# Substitutions in a minibinder against Canibacter glutaredoxin

The target is glutaredoxin from Canibacter.

Target sequence: MASEVVELTLVGKPDCHLCDDAKEVIERVRKAAASNEIGLQYVEVNILENNQMAEKYGEEIPVVLLNGSPYASFHIYEDKLAYAILHERDRMRAKARRWWRRRK

Starting binder sequence: GPLSYAEEFKRRARRYLRAFPERDRRFVESFLEPITEESLRARHRNMSEEELEELERTAAYYRSR

Here is the predicted structure of the unmutated complex.
Amino acid sequence: MASEVVELTLVGKPDCHLCDDAKEVIERVRKAAASNEIGLQYVEVNILENNQMAEKYGEEIPVVLLNGSPYASFHIYEDKLAYAILHERDRMRAKARRWWRRRK
Amino acid sequence: GPLSYAEEFKRRARRYLRAFPERDRRFVESFLEPITEESLRARHRNMSEEELEELERTAAYYRSR
């Protein structure tokens, strides 16, 4: 059975207070996810090293993406992020069931 | 007296969480406990109208589960 691991991407840059705040929130969420066996993988993107992300999100950093889709920007809250992670996981499960049922 | 704003927020959140599998509930509940009146007021001052609408949609989604 494929793992239902949600990929959390933080789009930000160095010397960014809100980005540092978001990192702290995400670290607490990652620890809790590990403790409760919630599948979560974390990736950081630095807009100074990624022109595409800079053009797309540079005026809104920090941006949190869940499986590549924007979830929130500027201020990230642990309880809302936790709900969003579970919602995305459930969406992945439903999508997997729908794909199987459709048959190519 | 009546519940404070933070206590009411947490009470409603915990009510929604009753339908969740245990690990999902534990995961979210760990972030409710440290919420204070001050942190909630700061959160609402930072929110746009669109963000407030999304918050209400999220709450409705979990209520329906």
């Amino acid at each position: 059975m494929a793992s239902e691991v949600v990929e959390l991407t933080l789009v930000g840059k160095p010397d960014c207070h809100l980005c540092d705040d978001a990192k702290e929130v995400i670290e607490r969420v990652r620890k809790a996810a590990a403790s409760n066996e919630i599948g979560l993988q974390y990736v950081e993107v630095n807009i100074l090293e990624n022109n595409q992300m800079a053009e797309k999100y540079g005026e809104e950093i920090p941006v949190v993406l869940l499986n590549g889709s924007p979830y929130a920007s500027f201020h990230i809250y642990e309880d809302k992020l936790a709900y969003a992670i579970l919602h995305e996981r459930d969406r992945m499960r439903a999508k997997a069931r729908r794909w199987w049922r459709r048959r190519k | 007296g009546p519940l404070s704003y933070a206590e009411e927020f947490k009470r409603r959140a915990r009510r929604y969480l009753r339908a969740f599998p245990e690990r999902d509930r534990r995961f979210v509940e760990s972030f409710l406990e440290p919420i204070t009146e001050e942190s909630l007021r700061a959160r609402h001052r930072n929110m746009s109208e669109e963000e407030l609408e999304e918050l209400e949609r999220t709450a409705a989604y979990y209520r329906s589960r």

All structures and effects described here are a model's predictions, unverified by experiment.

## F27→H and Y62→M

Problem: How does the binder respond to F27→H in helix 2 together with Y62→M in helix 4?

Solution: The mutant is far less likely to bind, by the model, which cannot place it reliably. In the parent sequence, F27 lies in a largely nonpolar patch that includes target V29, A32, I38, A82 and L86, while Y62 hydrogen-bonds to the backbone of target Y83. Histidine is polar for that patch and methionine lacks a hydroxyl, so either could be responsible.

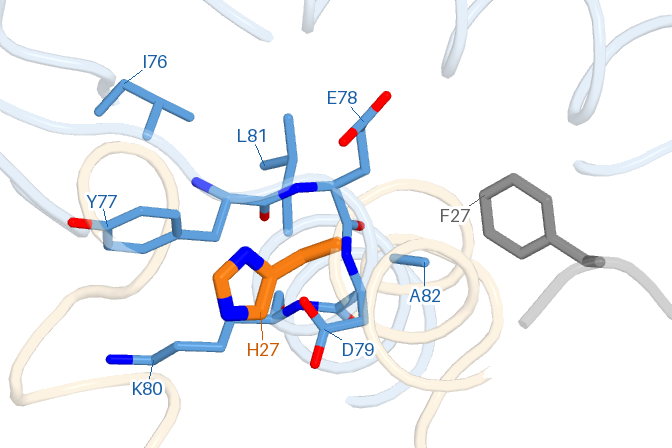
F27→H near target I76 to A82, with the mutant laid onto the parent's pose; the old side chain is gray, the new one orange and the target's residues blue. These views use one predicted model apiece and draw its polar contacts as dashes; a bond that most other predictions lack is treated as absent in the text.

## V28→A and A42→D

Problem: What follows from V28→A in helix 2 and A42→D in helix 3?

Solution: Predicted binding is essentially unchanged, and the parent sequence stays. Alanine at 28 still touches target Y83, and position 42 has no lasting target contact with either residue. Binder L55 loses target K80 and Y62 loses its backbone hydrogen bond, at little apparent cost.

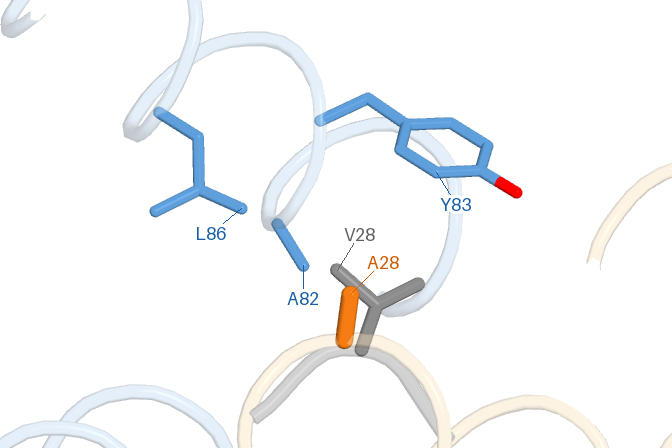
V28→A beside target A82, Y83 and L86.

## F31→I

Problem: What does F31→I do in helix 2?

Solution: This mutant is predicted to bind better and becomes the parent sequence. Phenylalanine touches target R28, V29, A32, E78, D79 and A82, whereas isoleucine keeps only V29, A32 and E78. Binder F27 also loses target I85. Contacts alone do not explain the gain, though a compact nonpolar side chain may fit more comfortably.

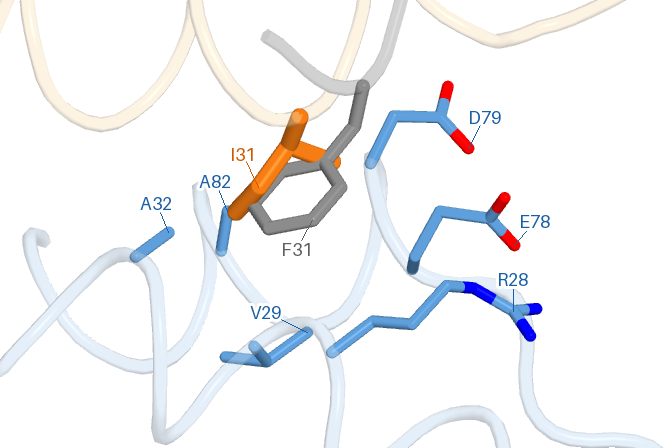
F31→I among target R28, V29, A32, E78, D79 and A82.

## I31→E

Problem: How does I31→E fare at the same position?

Solution: Predicted affinity is much lower, and no dependable binding arrangement emerges. Glutamate would bring a charge against nonpolar V29 and A32 of the target and close to its acidic E78. Burial of that charge and repulsion are both plausible causes, and I31 stays.

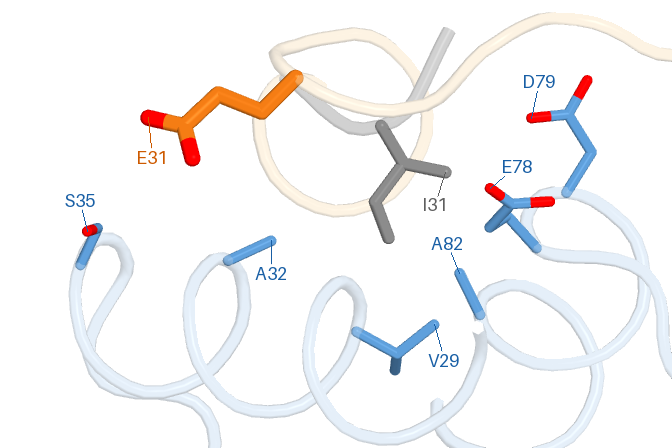
I31→E near target V29, A32, E78 and D79.

## L32→V and N46→R

Problem: What happens when L32→V in helix 2 accompanies N46→R in helix 4?

Solution: The pair comes out ahead in the prediction, and both substitutions enter the parent sequence. Position 32 only grazes target D79, before and after. N46 brushes target H75 and Y77, while the longer arginine hydrogen-bonds to both and rests against H75. Those bonds may help, but this mutant cannot divide the credit between the substitutions.

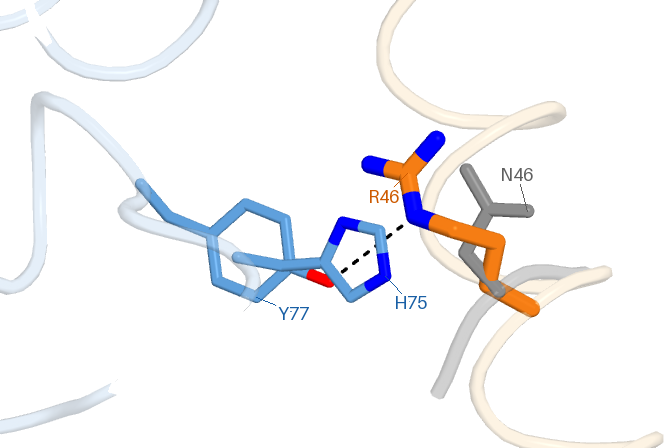
N46→R beside target H75 and Y77.

## R43→W

Problem: What is the effect of R43→W, in the loop before helix 4?

Solution: Predicted binding is sharply reduced, so R43 stays. Arginine lies against target Y77 and forms a salt bridge with D79. Tryptophan touches Y77, D79 and K80 but cannot pair charges, and binder I35 loses target E78. Added bulk seems a poor replacement for the salt bridge.

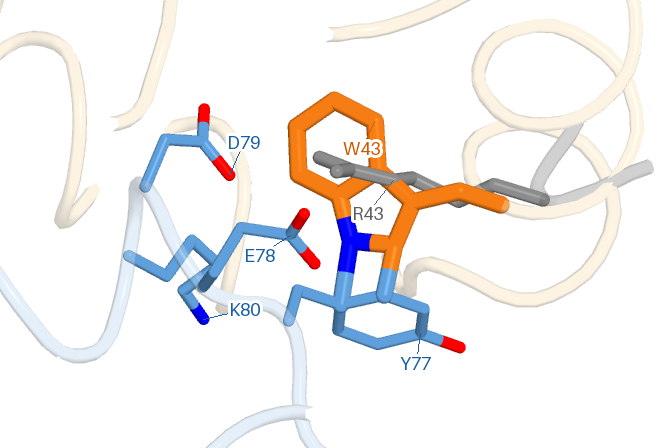
R43→W with target Y77, E78, D79 and K80.

## R23→N and I35→R

Problem: How does a mutant with R23→N in helix 2 and I35→R in the following loop compare?

Solution: It falls far behind in the prediction and is dropped. R23 touches target N36, E37 and I38 and forms a salt bridge with E37; asparagine keeps only a hydrogen bond to E37. Position 35 still touches target E78. Elsewhere, binder L55 replaces Y16 against target Y83, and R46 loses its hydrogen bond to target H75. Either substitution could be the cause.

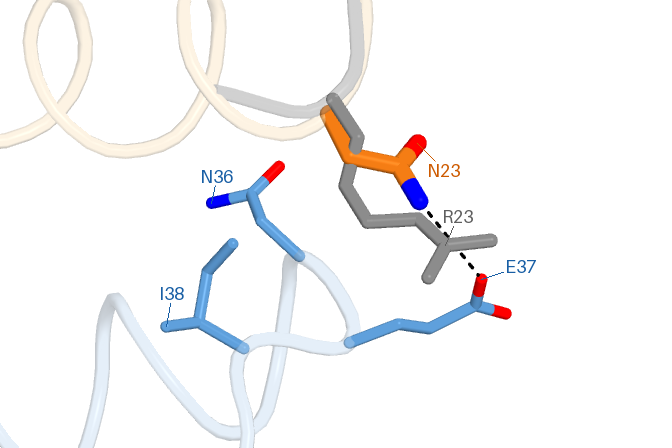
R23→N near target N36, E37 and I38.

## R23→N

Problem: What does R23→N do alone?

Solution: Predicted affinity is about level, and the parent sequence is retained. The salt bridge to target E37 again gives way to a hydrogen bond, and binder R46 again loses its bond to target H75. This points to I35→R, alone or in combination, as the source of the previous loss. A long, charged side chain may suit position 35 poorly, despite the nearby acid.

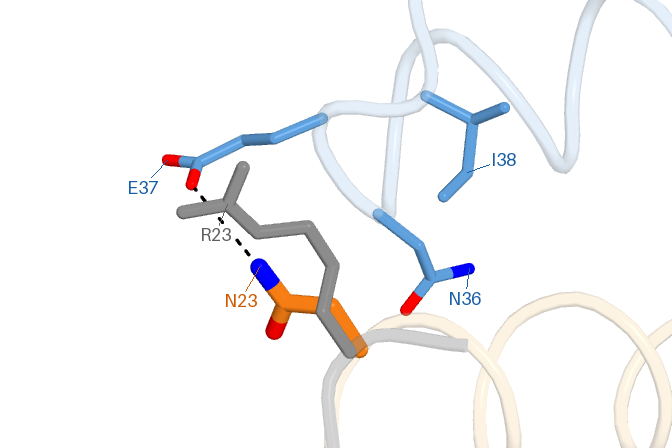
R23→N with target N36, E37 and I38.

## R43→K

Problem: What comes of R43→K, which keeps the positive charge?

Solution: The mutant is predicted to bind worse, so arginine remains. Lysine preserves both the contact with target Y77 and the salt bridge with D79, leaving no obvious explanation in the contacts. Arginine's flat guanidinium group may meet the ring and the carboxylate with better geometry.

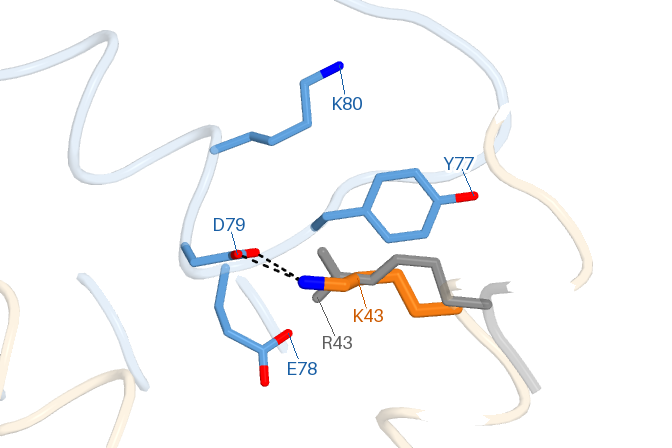
R43→K beside target Y77, E78, D79 and K80.

## R23→I and E50→I

Problem: What results from R23→I combined with E50→I in helix 4?

Solution: Predicted binding hardly moves, and neither substitution is kept. I23 gives up the salt bridge to target E37 and only skims N36 and I38. Position 50 loses a faint contact with target H75. As with asparagine at 23, the bridge to E37 appears dispensable.

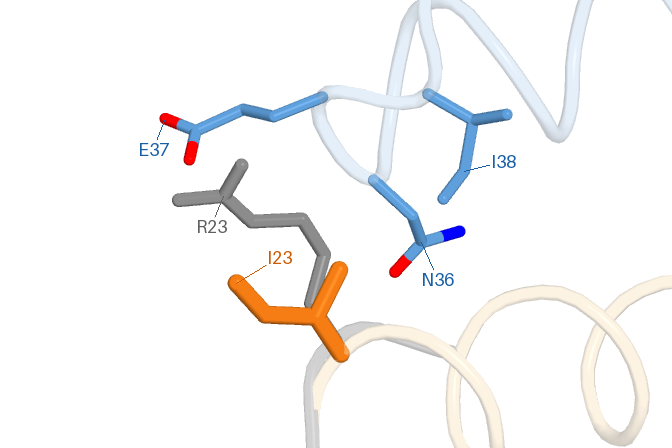
R23→I near target N36, E37 and I38.

## D24→L

Problem: How does D24→L in helix 2 affect the binder?

Solution: By the model, binding becomes far less likely, with no trustworthy placement on the target. Aspartate touches target L86 and forms a salt bridge with R89. Leucine might suit L86, but it offers R89 no partner, which probably matters more. D24 stays.

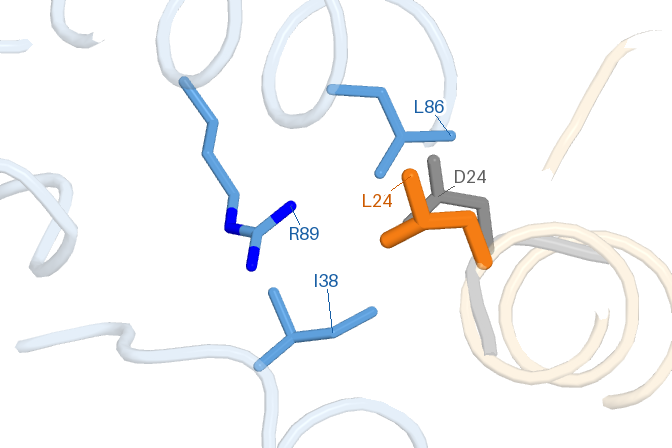
D24→L near target I38, L86 and R89.

## F20→M

Problem: What happens with F20→M, in the loop before helix 2?

Solution: Predicted affinity drops steeply, and the mutant is set aside. Phenylalanine touches target Y83 and L86, while methionine reaches only Y83. The rigid ring may fill this space better than a flexible chain, or may help hold the binder's own shape.

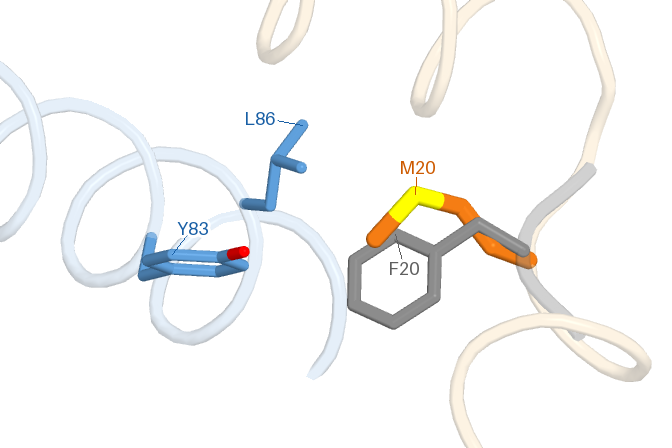
F20→M beside target Y83 and L86.

## R46→N and A60→S

Problem: What follows when R46→N restores the starting residue, alongside A60→S in helix 4?

Solution: The mutant is predicted to bind about as well as the parent sequence, which is kept. N46 touches target H75 but loses the hydrogen bonds to H75 and Y77. Position 60 stays clear of the target, and binder R43 comes near the like-charged target K80. The R46 bonds thus look inessential, and L32→V may have contributed to the earlier gain, though it is never tested alone.

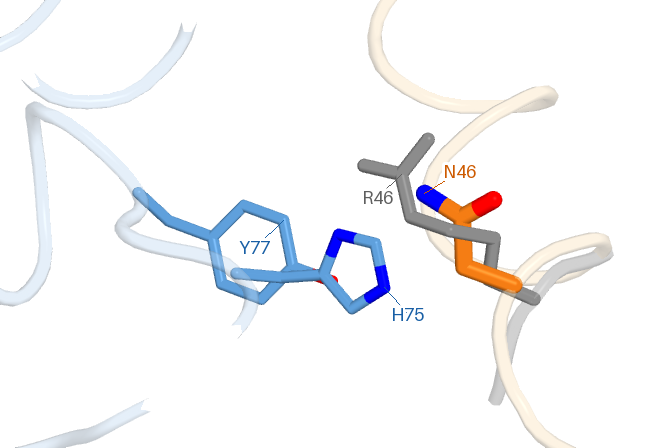
R46→N with target H75 and Y77.

## D24→N

Problem: What does D24→N, a swap of acid for amide, do?

Solution: Predicted binding is greatly reduced, so aspartate remains. Asparagine still touches target L86, but meets R89 through a hydrogen bond instead of a salt bridge. Since the shape is nearly the same, this result and the leucine mutant together suggest that the negative charge is what counts.

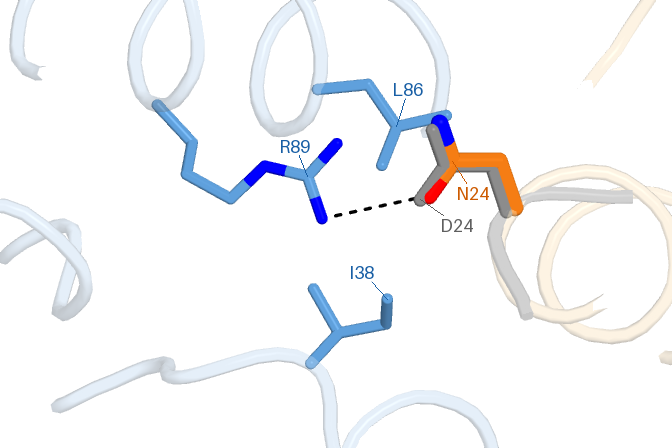
D24→N near target I38, L86 and R89.

## I35→V

Problem: How does the binder respond to I35→V?

Solution: It comes out far behind in the prediction, and I35 stays. The shorter valine loses steady contact with target E78. Other contacts shift too: binder R46 loses its hydrogen bond to target Y77, and binder R23 approaches the like-charged target R93. Isoleucine's extra reach may help seat the whole binder.

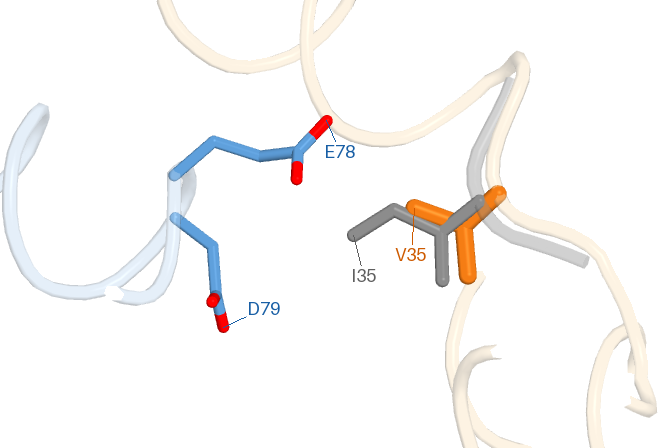
I35→V beside target E78 and D79.

## F27→M and R43→Y

Problem: What is the outcome of F27→M together with R43→Y?

Solution: The mutant is predicted to bind much worse and is not carried forward. M27 keeps most of phenylalanine's neighbors but loses target V29. Y43 touches target Y77 without the salt bridge to D79, and binder I35 loses target E78. The resemblance to R43→W suggests position 43 could account for the loss, leaving methionine's own effect unknown.

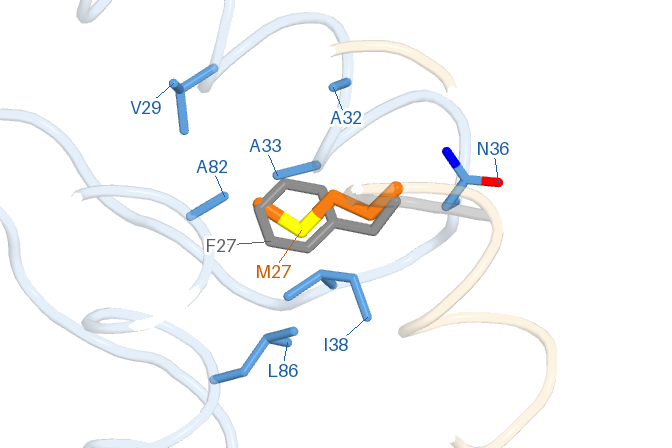
F27→M among target V29, A32, A33, N36, I38, A82 and L86.

## R26→Q and R43→K

Problem: What happens when R26→Q in helix 2 joins R43→K?

Solution: Binding is far less likely, by the model, which settles on no reliable complex; the parent sequence stands. There, R26 hydrogen-bonds to target N36 and R43 pairs with target D79. R43→K alone has a milder predicted cost, so R26→Q probably adds to it, perhaps because glutamine reaches N36 less easily.

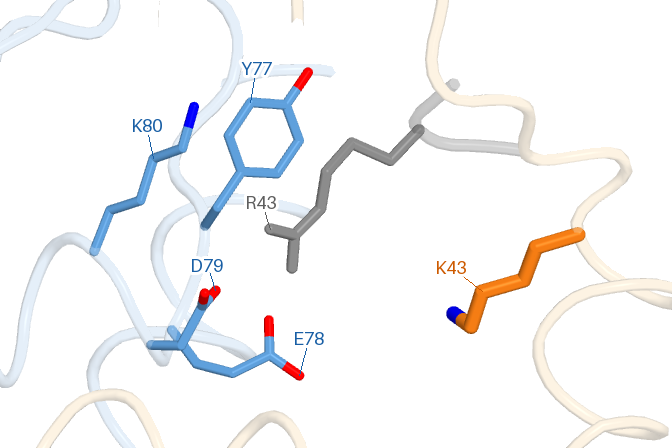
R43→K near target Y77, E78, D79 and K80, with the mutant laid onto the parent's pose.

## E51→S

Problem: What does E51→S do in helix 4?

Solution: Predicted binding is greatly improved, and this mutant becomes the parent sequence. Glutamate has no stable target contact, whereas serine hydrogen-bonds to target D79 and Y83. A small, neutral side chain probably lets the helix settle near the acidic D79. Binder S30 gains a hydrogen bond to target N36, M47 meets target Y77, and E50 forms a salt bridge with target K80. Binder Y16 and F20 lose target Y83, and F20 also loses L86, so those contacts seem unnecessary in this arrangement.

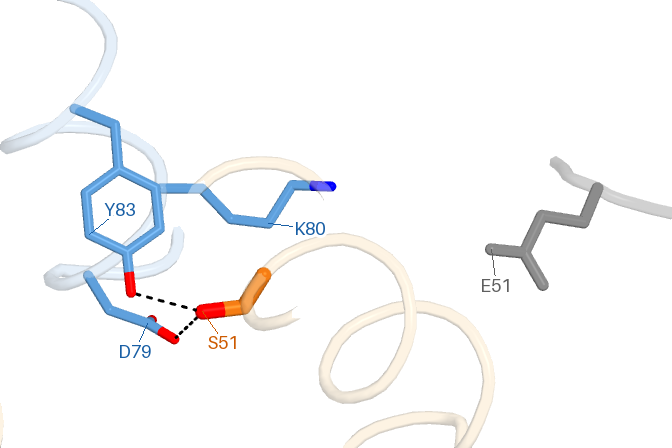
E51→S with target D79, K80 and Y83, the earlier binder laid onto the new pose.

## I35→L

Problem: How does I35→L compare?

Solution: Predicted affinity is much the same, and isoleucine is retained. I35 now touches target E78 and D79, and leucine keeps E78. Set beside the valine and arginine mutants, made from an earlier parent sequence, this suggests a preference for a nonpolar side chain of about this size.

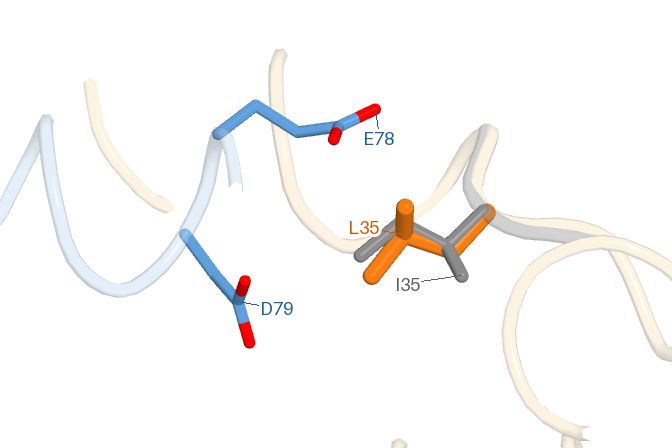
I35→L beside target E78 and D79.

## What this target wants from a binder

The best design overall carries F31→I, L32→V, N46→R and E51→S. It is predicted to bind far better than the starting binder, and the model is confident of its interface.

Final binder sequence: GPLSYAEEFKRRARRYLRAFPERDRRFVESIVEPITEESLRARHRRMSEESLEELERTAAYYRSR

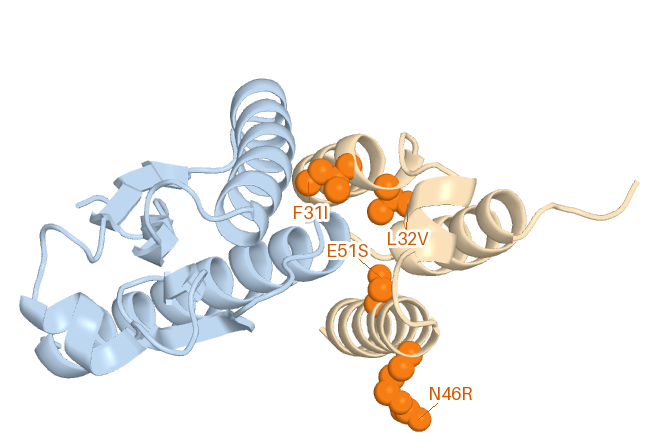
The final complex, with the target pale blue, the binder pale orange and side chains that differ from the start as orange spheres.

The predictions favor a nonpolar center on binder helix 2. F27 lies against target V29, A32, A33, I38, A82 and L86, although its substitutions are tested only in pairs. Beside it, position 31 does best with isoleucine. In the adjoining loops, the model prefers isoleucine or leucine at 35, against target E78, and phenylalanine over methionine at 20, though that comparison predates E51→S.

Around this center, the predictions favor specific polar partners: a negative charge at binder 24 for target R89, arginine at 43 for target Y77 and D79, and probably arginine at 26 for target N36. Serine at 51, bonding to target D79 and Y83, gives the largest predicted gain. In the final model, helix 4 also pairs E50 with target K80 and hydrogen-bonds through E54 and T58 to target H87 and through Y62 to target D90. Binder positions 23, 28, 42, 46 and 60 appear tolerant of the changes tried.

The predictions argue against glutamate at 31 or 51, removing the charge at 24, replacing arginine at 43, and shortening or charging position 35. More contacts do not by themselves mean better predicted binding, as phenylalanine at 31 and tryptophan at 43 both show.